The target was tRNA 2-thiouridine synthesizing protein A from Thiohalomonas denitrificans.

Target sequence: MVNWIQRMLSRKQEATVLAVPHTVTLPQTGEVTISRTLDCIGAACPRPQLLTMRVLDELEEGEVIELLSDNPATVETLPALMFSQGGTHMATLKRGDHWRIYMRKGVYEVPKKRF

Starting minibinder sequence: DDRADAIFRILRGLAKSLVIFRGVDDDEMRRFRRRTRRFLRRLLRALGDDDDDERRRMRRLIRIMIRFLRNPPDDDEEERRFLREVRRLERELQ

Co-folded model of the target and the binder:
């Protein structure tokens, strides 16, 4: 029976950190260099949040994280979490069946615009 | 007005995050709580002492969250009580 094999293969997918820099254009911000991409598609809370905090500790000021998620709870909680953890939420963009969340390492400032 | 709305959305998101991170007391959780308390104190200063009812309620919510982070609940009933207070204040701010 394939059931136990599917259970092994369907085990919670580990989030992947990609360190290949690339550039994206964000609304109202313009062109931004991405230092880390976190592939959290299929990941359940709190793994994306914990991974983001770990990566944030490794970054230099101003470096940007791109996180991929298909979990609405991750999308809902990360922006506020960033402001409390020494980061800044820059944007959340819907891309078909997932979201891309952009976050910058930096000292929190009270937001002056909407998310 | 726009600033208060932004702060409220941040507070709502943080309250949900407190539930997500109510786990084992390890170094990551202690660091999370410390950073979150520091951030909440900065928000408290940014709200100031205005007489506005909305800001007064937000300051109260911030103080409740700070106490929760200093003395995390040992049981589910205290946690449910915290979440009920957060939801009550959220409805009043809408």
């Amino acid at each position: 029976m394939v059931n136990w094999i599917q259970r092994m293969l369907s085990r919670k997918q580990e989030a992947t950190v990609l360190a290949v820099p690339h550039t994206v254009t964000l609304p109202q911000t313009g062109e931004v260099t991405i230092s880390r991409t976190l592939d959290c598609i299929g990941a359940a809370c709190p793994r994306p949040q914990l991974l983001t905090m770990r990566v944030l500790d490794e970054l230099e000021e101003g470096e940007v994280i791109e996180l991929l998620s298909d979990n609405p709870a991750t999308v809902e909680t990360l922006p506020a979490l960033m402001f409390s953890q020494g980061g800044t939420h820059m944007a959340t963009l819907k891309r078909g069946d997932h979201w891309r969340i952009y976050m910058r390492k930096g000292v929190y400032e009270v937001p002056k615009k909407r998310f | 007005d726009d600033r208060a709305d932004a702060i409220f959305r941040i507070l709502r998101g943080l309250a949900k995050s407190l539930v997500i991170f109510r786990g084992v007391d390890d170094d990551e959780m202690r660091r999370f709580r410390r950073r979150t308390r520091r951030f909440l104190r900065r928000l408290l200063r940014a709200l100031g002492d205005d007489d506005d009812d909305e800001r007064r309620r937000m300051r109260r919510l911030i103080r409740i969250m700070i106490r929760f982070l200093r003395n995390p609940p040992d049981d589910d009933e205290e946690e449910r009580r915290f979440l009920r207070e957060v939801r009550r204040l959220e409805r009043e701010l809408q």

Every structure and binding effect described here was computed, and none was measured.

## Step 1: R3M and T36H

Substituting R3M and T36H in the starting binder sharply reduced predicted binding. In the binder's first helix, R3 had only grazed target V110, while T36 in the second helix had hydrogen-bonded to target Q85. The variant could not be placed reliably on the target. A bulky histidine may have fitted poorly where threonine sat, but the two effects could not be separated.

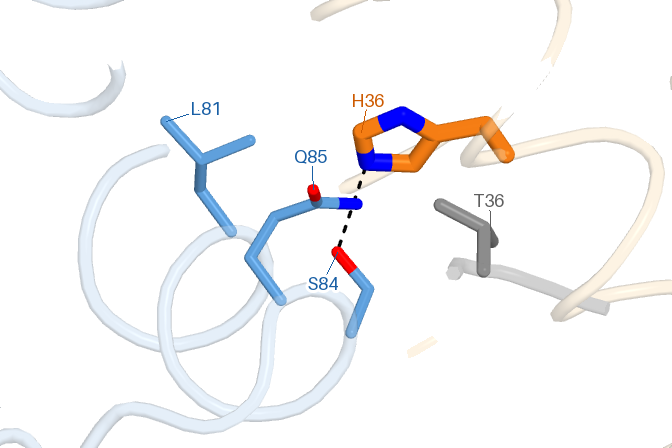
T36H near target L81, S84 and Q85, with the old side chain in gray, the new one in orange and target residues in blue. The close-ups each come from a single predicted structure, whose polar contacts are dashed; only those that persist from model to model count as bonds in the text.

## Step 2: S17L

With S17L, in helix 1, the binder outperformed the starting design in silico by a wide margin. Serine had scarcely reached target T77 and L81, whereas leucine packed against both and against Q49 and A80. The larger, nonpolar side chain probably filled an underused hydrophobic patch, outweighing the loss of binder I10's contact with target P111 and binder L14's with target S84. This variant became the current lead.

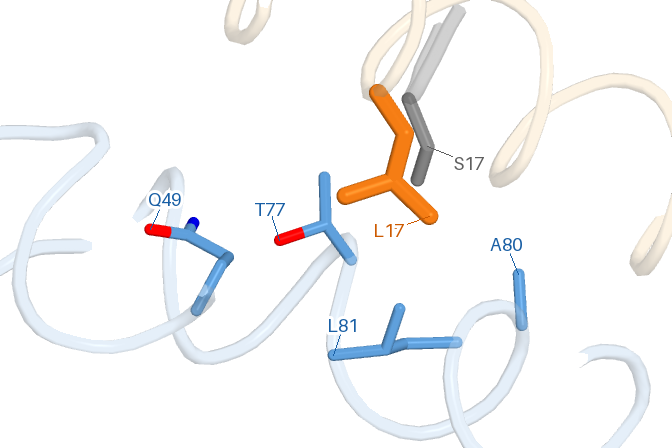
S17L among target Q49, T77, A80 and L81.

## Step 3: I10L and L17E

The helix 1 pair I10L and L17E was expected to hurt binding badly, and was dropped. Binder L10 kept isoleucine's contact with target F83 and added P79. Binder E17 hydrogen-bonded to target T77 and still touched L81, but lost Q49 and A80. One hydrogen bond may have been poor compensation for burying a charge, although I10L could also have contributed.

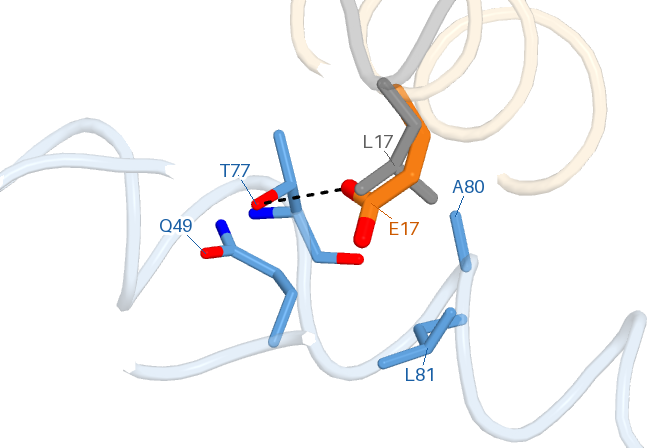
L17E beside target Q49, T77, A80 and L81.

## Step 4: I20N and E28D

Predicted binding fell with I20N in helix 1 and E28D in helix 2, so neither was kept. Isoleucine had packed on target C45 and P46, but polar asparagine reached only C45, and neighboring binder F21 lost target M53. Aspartate preserved glutamate's salt bridge to target R54, making the thinner nonpolar packing the likelier explanation.

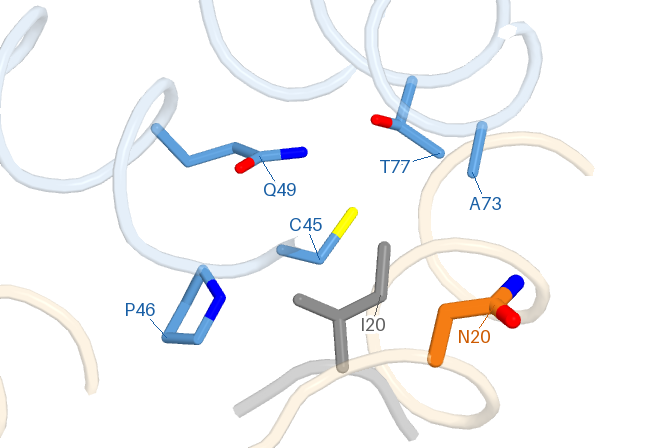
I20N with target C45, P46, Q49, A73 and T77.

## Step 5: L17E and R31Y

Combining L17E with R31Y gave a variant that greatly underperformed the current lead in silico. No dependable binding pose emerged. The substitutions replaced a well-packed leucine with a charge and removed the helix 2 arginine that had formed a salt bridge with target D57. Both variants carrying E17 had fared very poorly, which cast suspicion on it without isolating it.

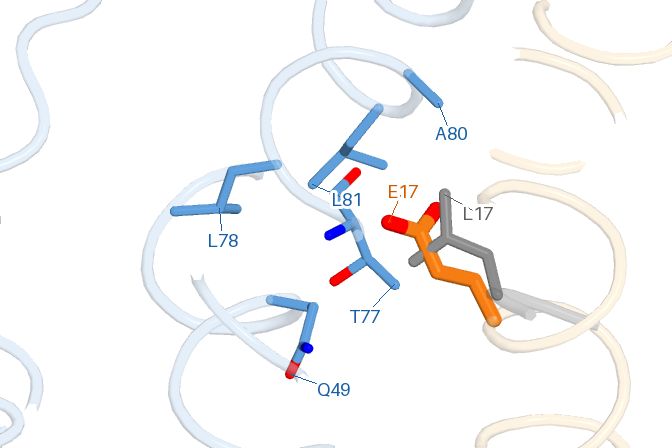
L17E laid onto the earlier design's pose, near target Q49, T77, L78, A80 and L81.

## Step 6: F32L

On its own, F32L in helix 2 greatly reduced predicted binding. Phenylalanine had spanned target M53, L81 and Q85, while leucine held only M53. Binder F21 also lost target M53, and binder T36 lost target S84. A new hydrogen bond from binder R35 to the backbone of target Q85 did not make up the difference. Hydrophobicity alone was apparently insufficient, and the site seemed to need the ring's breadth.

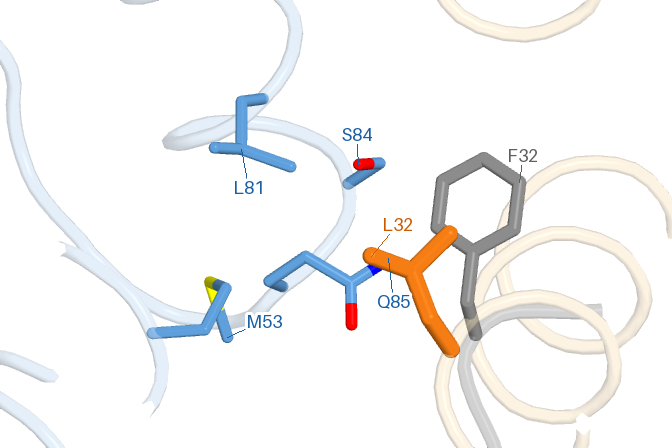
F32L facing target M53, L81, S84 and Q85.

## Step 7: I10N and F39V

Predicted binding improved with I10N and F39V, and both entered the current lead. Asparagine in helix 1 packed on target F83, as isoleucine had. Valine in helix 2 retained phenylalanine's contacts with target F83 and S84. These unchanged partners did not explain the gain, and neither substitution could be credited alone.

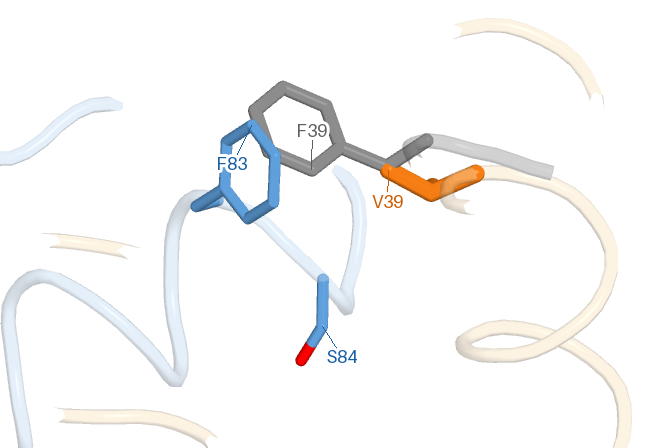
F39V next to target F83 and S84.

## Step 8: I20M and F68W

Introducing I20M and F68W left predicted binding essentially unchanged, and the current lead stood. Flexible methionine kept isoleucine's packing on target C45 and P46 and extended to Q49. Binder position 68, in helix 3, made no lasting target contact with either aromatic side chain.

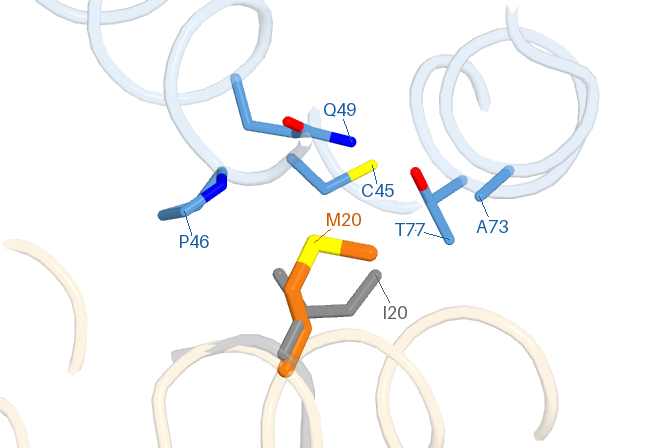
I20M with target C45, P46, Q49, A73 and T77.

## Step 9: R3E and I20M

Pairing R3E with I20M was expected neither to help nor to hurt, and the pair was set aside. Binder M20 again added target Q49. Binder R3 had no persistent contact in the current lead, and glutamate merely brushed target K113. This tolerance of a charge reversal hinted that T36H had been the more damaging substitution in step 1.

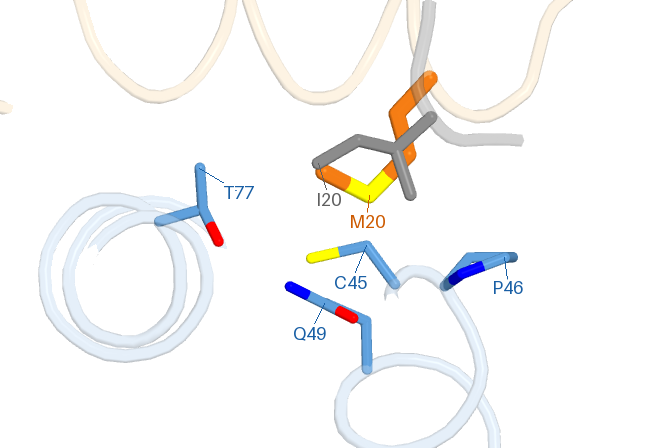
I20M alongside target C45, P46, Q49 and T77.

## Step 10: I20M

Tested alone, I20M performed about as well as the current lead in silico and was not adopted. Methionine once more reached target Q49 as well as C45 and P46. An added contact thus did not necessarily bring a predicted gain, and either nonpolar side chain seemed adequate here.

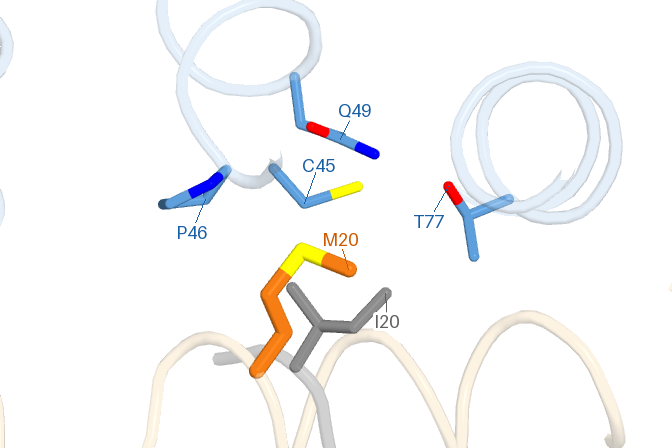
I20M against target C45, P46, Q49 and T77.

## Step 11: A15L and I20M

When A15L accompanied I20M, predicted binding improved, and the pair was carried forward. Binder M20 made its familiar contacts, while position 15 in helix 1 had no stable target contact before or after. Adjacent binder K16 exchanged its salt bridge with target E76 for packing on T77. Since I20M alone had been neutral, the gain appeared to require A15L, which perhaps acted indirectly by changing how the helix sat.

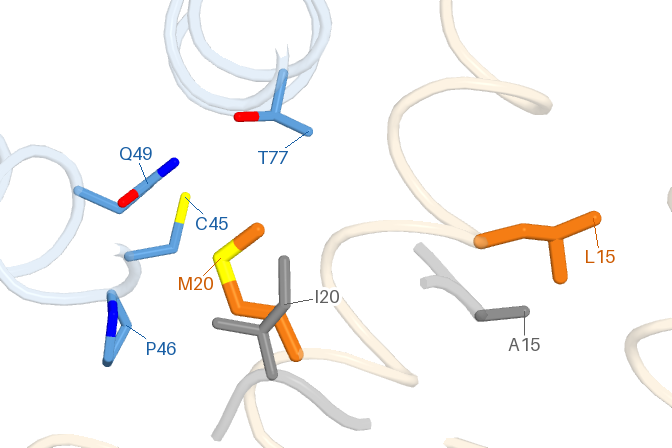
I20M and A15L, with target C45, P46, Q49 and T77.

## Step 12: F82Y and L83V

The binder substitutions F82Y and L83V made no appreciable difference to predicted binding and were not retained. Both lay in helix 4, where neither the old nor the new side chains engaged the target consistently. Binder L14 picked up packing on target A80 and F83, without evident benefit.

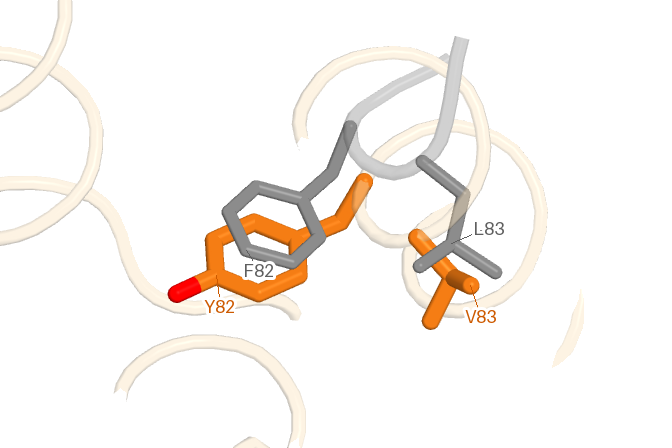
F82Y and L83V, with no target residue close enough to be drawn.

## Step 13: K16N and F21R

Together, K16N and F21R in helix 1 were expected to hurt binding severely. The variant yielded no trustworthy pose. Binder K16 had rested on target T77, and binder F21 had covered target P46, Q49, L50 and M53. Putting charged arginine on that largely nonpolar surface was a plausible cause, though K16N could not be excluded.

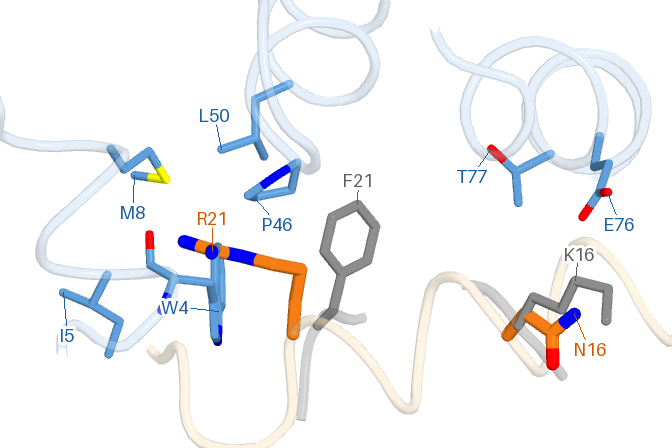
F21R and K16N laid onto the earlier design's pose, with target W4, I5, M8, P46, L50, E76 and T77.

## Step 14: E28D and R37K

Predicted binding held steady with E28D and R37K in helix 2, leaving the current lead in place. The shorter acid kept both the packing and the salt bridge with target R54, and binder position 37 had no regular target partner either way. This supported the inference that I20N had caused the decline in step 4, although the surrounding sequence had since changed.

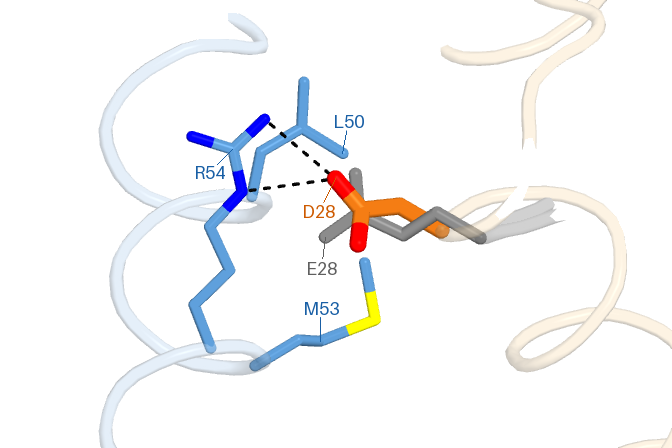
E28D near target L50, M53 and R54.

## Step 15: V24H

The loop substitution V24H roughly matched the current lead in silico and was not taken up. Valine had made no sustained target contact, whereas histidine packed on target W4 and hydrogen-bonded to it. Contacts between a loop and the target's N-terminal stretch may have been too peripheral to matter.

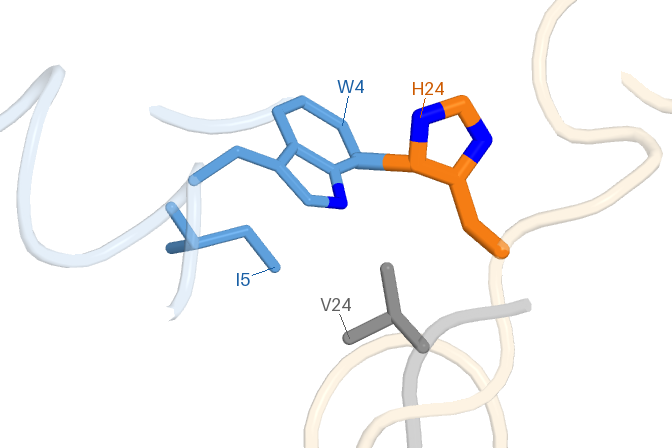
V24H beside target W4 and I5.

## Step 16: L43Q and L47F

With L43Q and L47F, farther along helix 2, predicted binding was about the same, so neither was kept. Glutamine skimmed target F83 just as leucine had, and binder position 47 remained without a steady partner. Both apparently lay beyond the main binding surface.

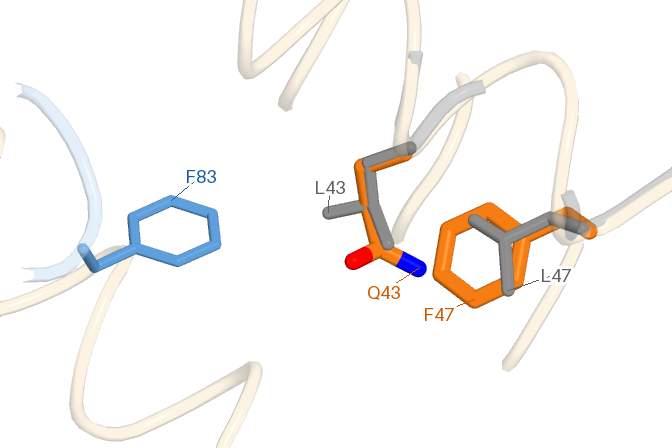
L43Q and L47F near target F83, with the old binder laid onto the new pose.

## Step 17: L14A

Shortening a helix 1 side chain with L14A reduced predicted binding, and the substitution was discarded. Leucine had lightly touched target A80 and S84, and alanine brushed only A80. Elsewhere, binder K16 lost target T77, binder V39 lost target S84, and binder F32 lost its backbone hydrogen bond to target Q85, although binder T36 gained one to target S84. These scattered changes suggested that leucine had helped seat both helices despite its faint direct contact.

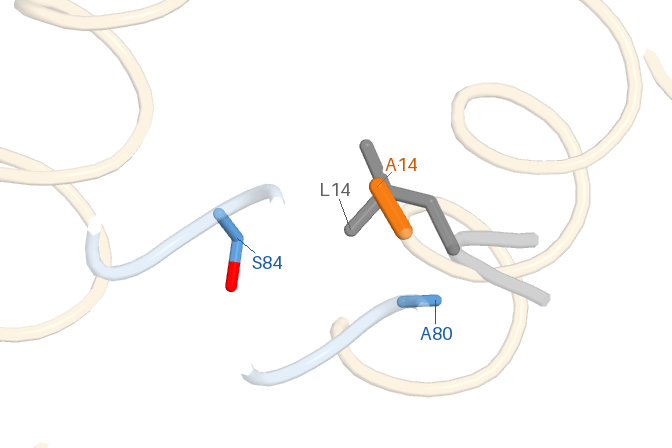
L14A opposite target A80 and S84.

## The resulting design

The best design was the one from step 11, carrying I10N, A15L, S17L, I20M and F39V. It far outperformed the starting binder in silico, and its interface was predicted with confidence.

Final sequence: DDRADAIFRNLRGLLKLLVMFRGVDDDEMRRFRRRTRRVLRRLLRALGDDDDDERRRMRRLIRIMIRFLRNPPDDDEEERRFLREVRRLERELQ

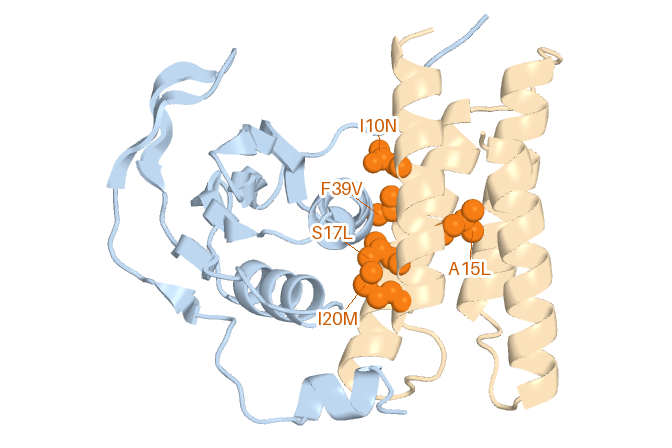
The whole final complex, with the target in pale blue, the binder in pale orange and side chains that differ from the start as orange spheres.

The predictions favored a nonpolar core presented by the binder's first two helices. The clearest preferences were for leucine at binder position 17, against target T77, A80 and L81, and phenylalanine at 32, across target M53, L81 and Q85. Binder F21 covered target P46, Q49, L50 and M53, and either isoleucine or methionine at 20 suited target C45 and P46. Leucine was favored at 14 and, at least alongside M20, at 15, probably for indirect support. Near target F83, binder N10 and V39 were favored as a pair.

Around that core, the best models kept an acid at binder position 28 for target R54, binder R35 for target D57, and binder T36 for a hydrogen bond to target Q85. The predictions argued against shrinking binder F32 or L14. Less certainly, because these came in pairs, they disfavored charges at 17 or 21, asparagine at 20, histidine at 36 and replacing R31 with tyrosine.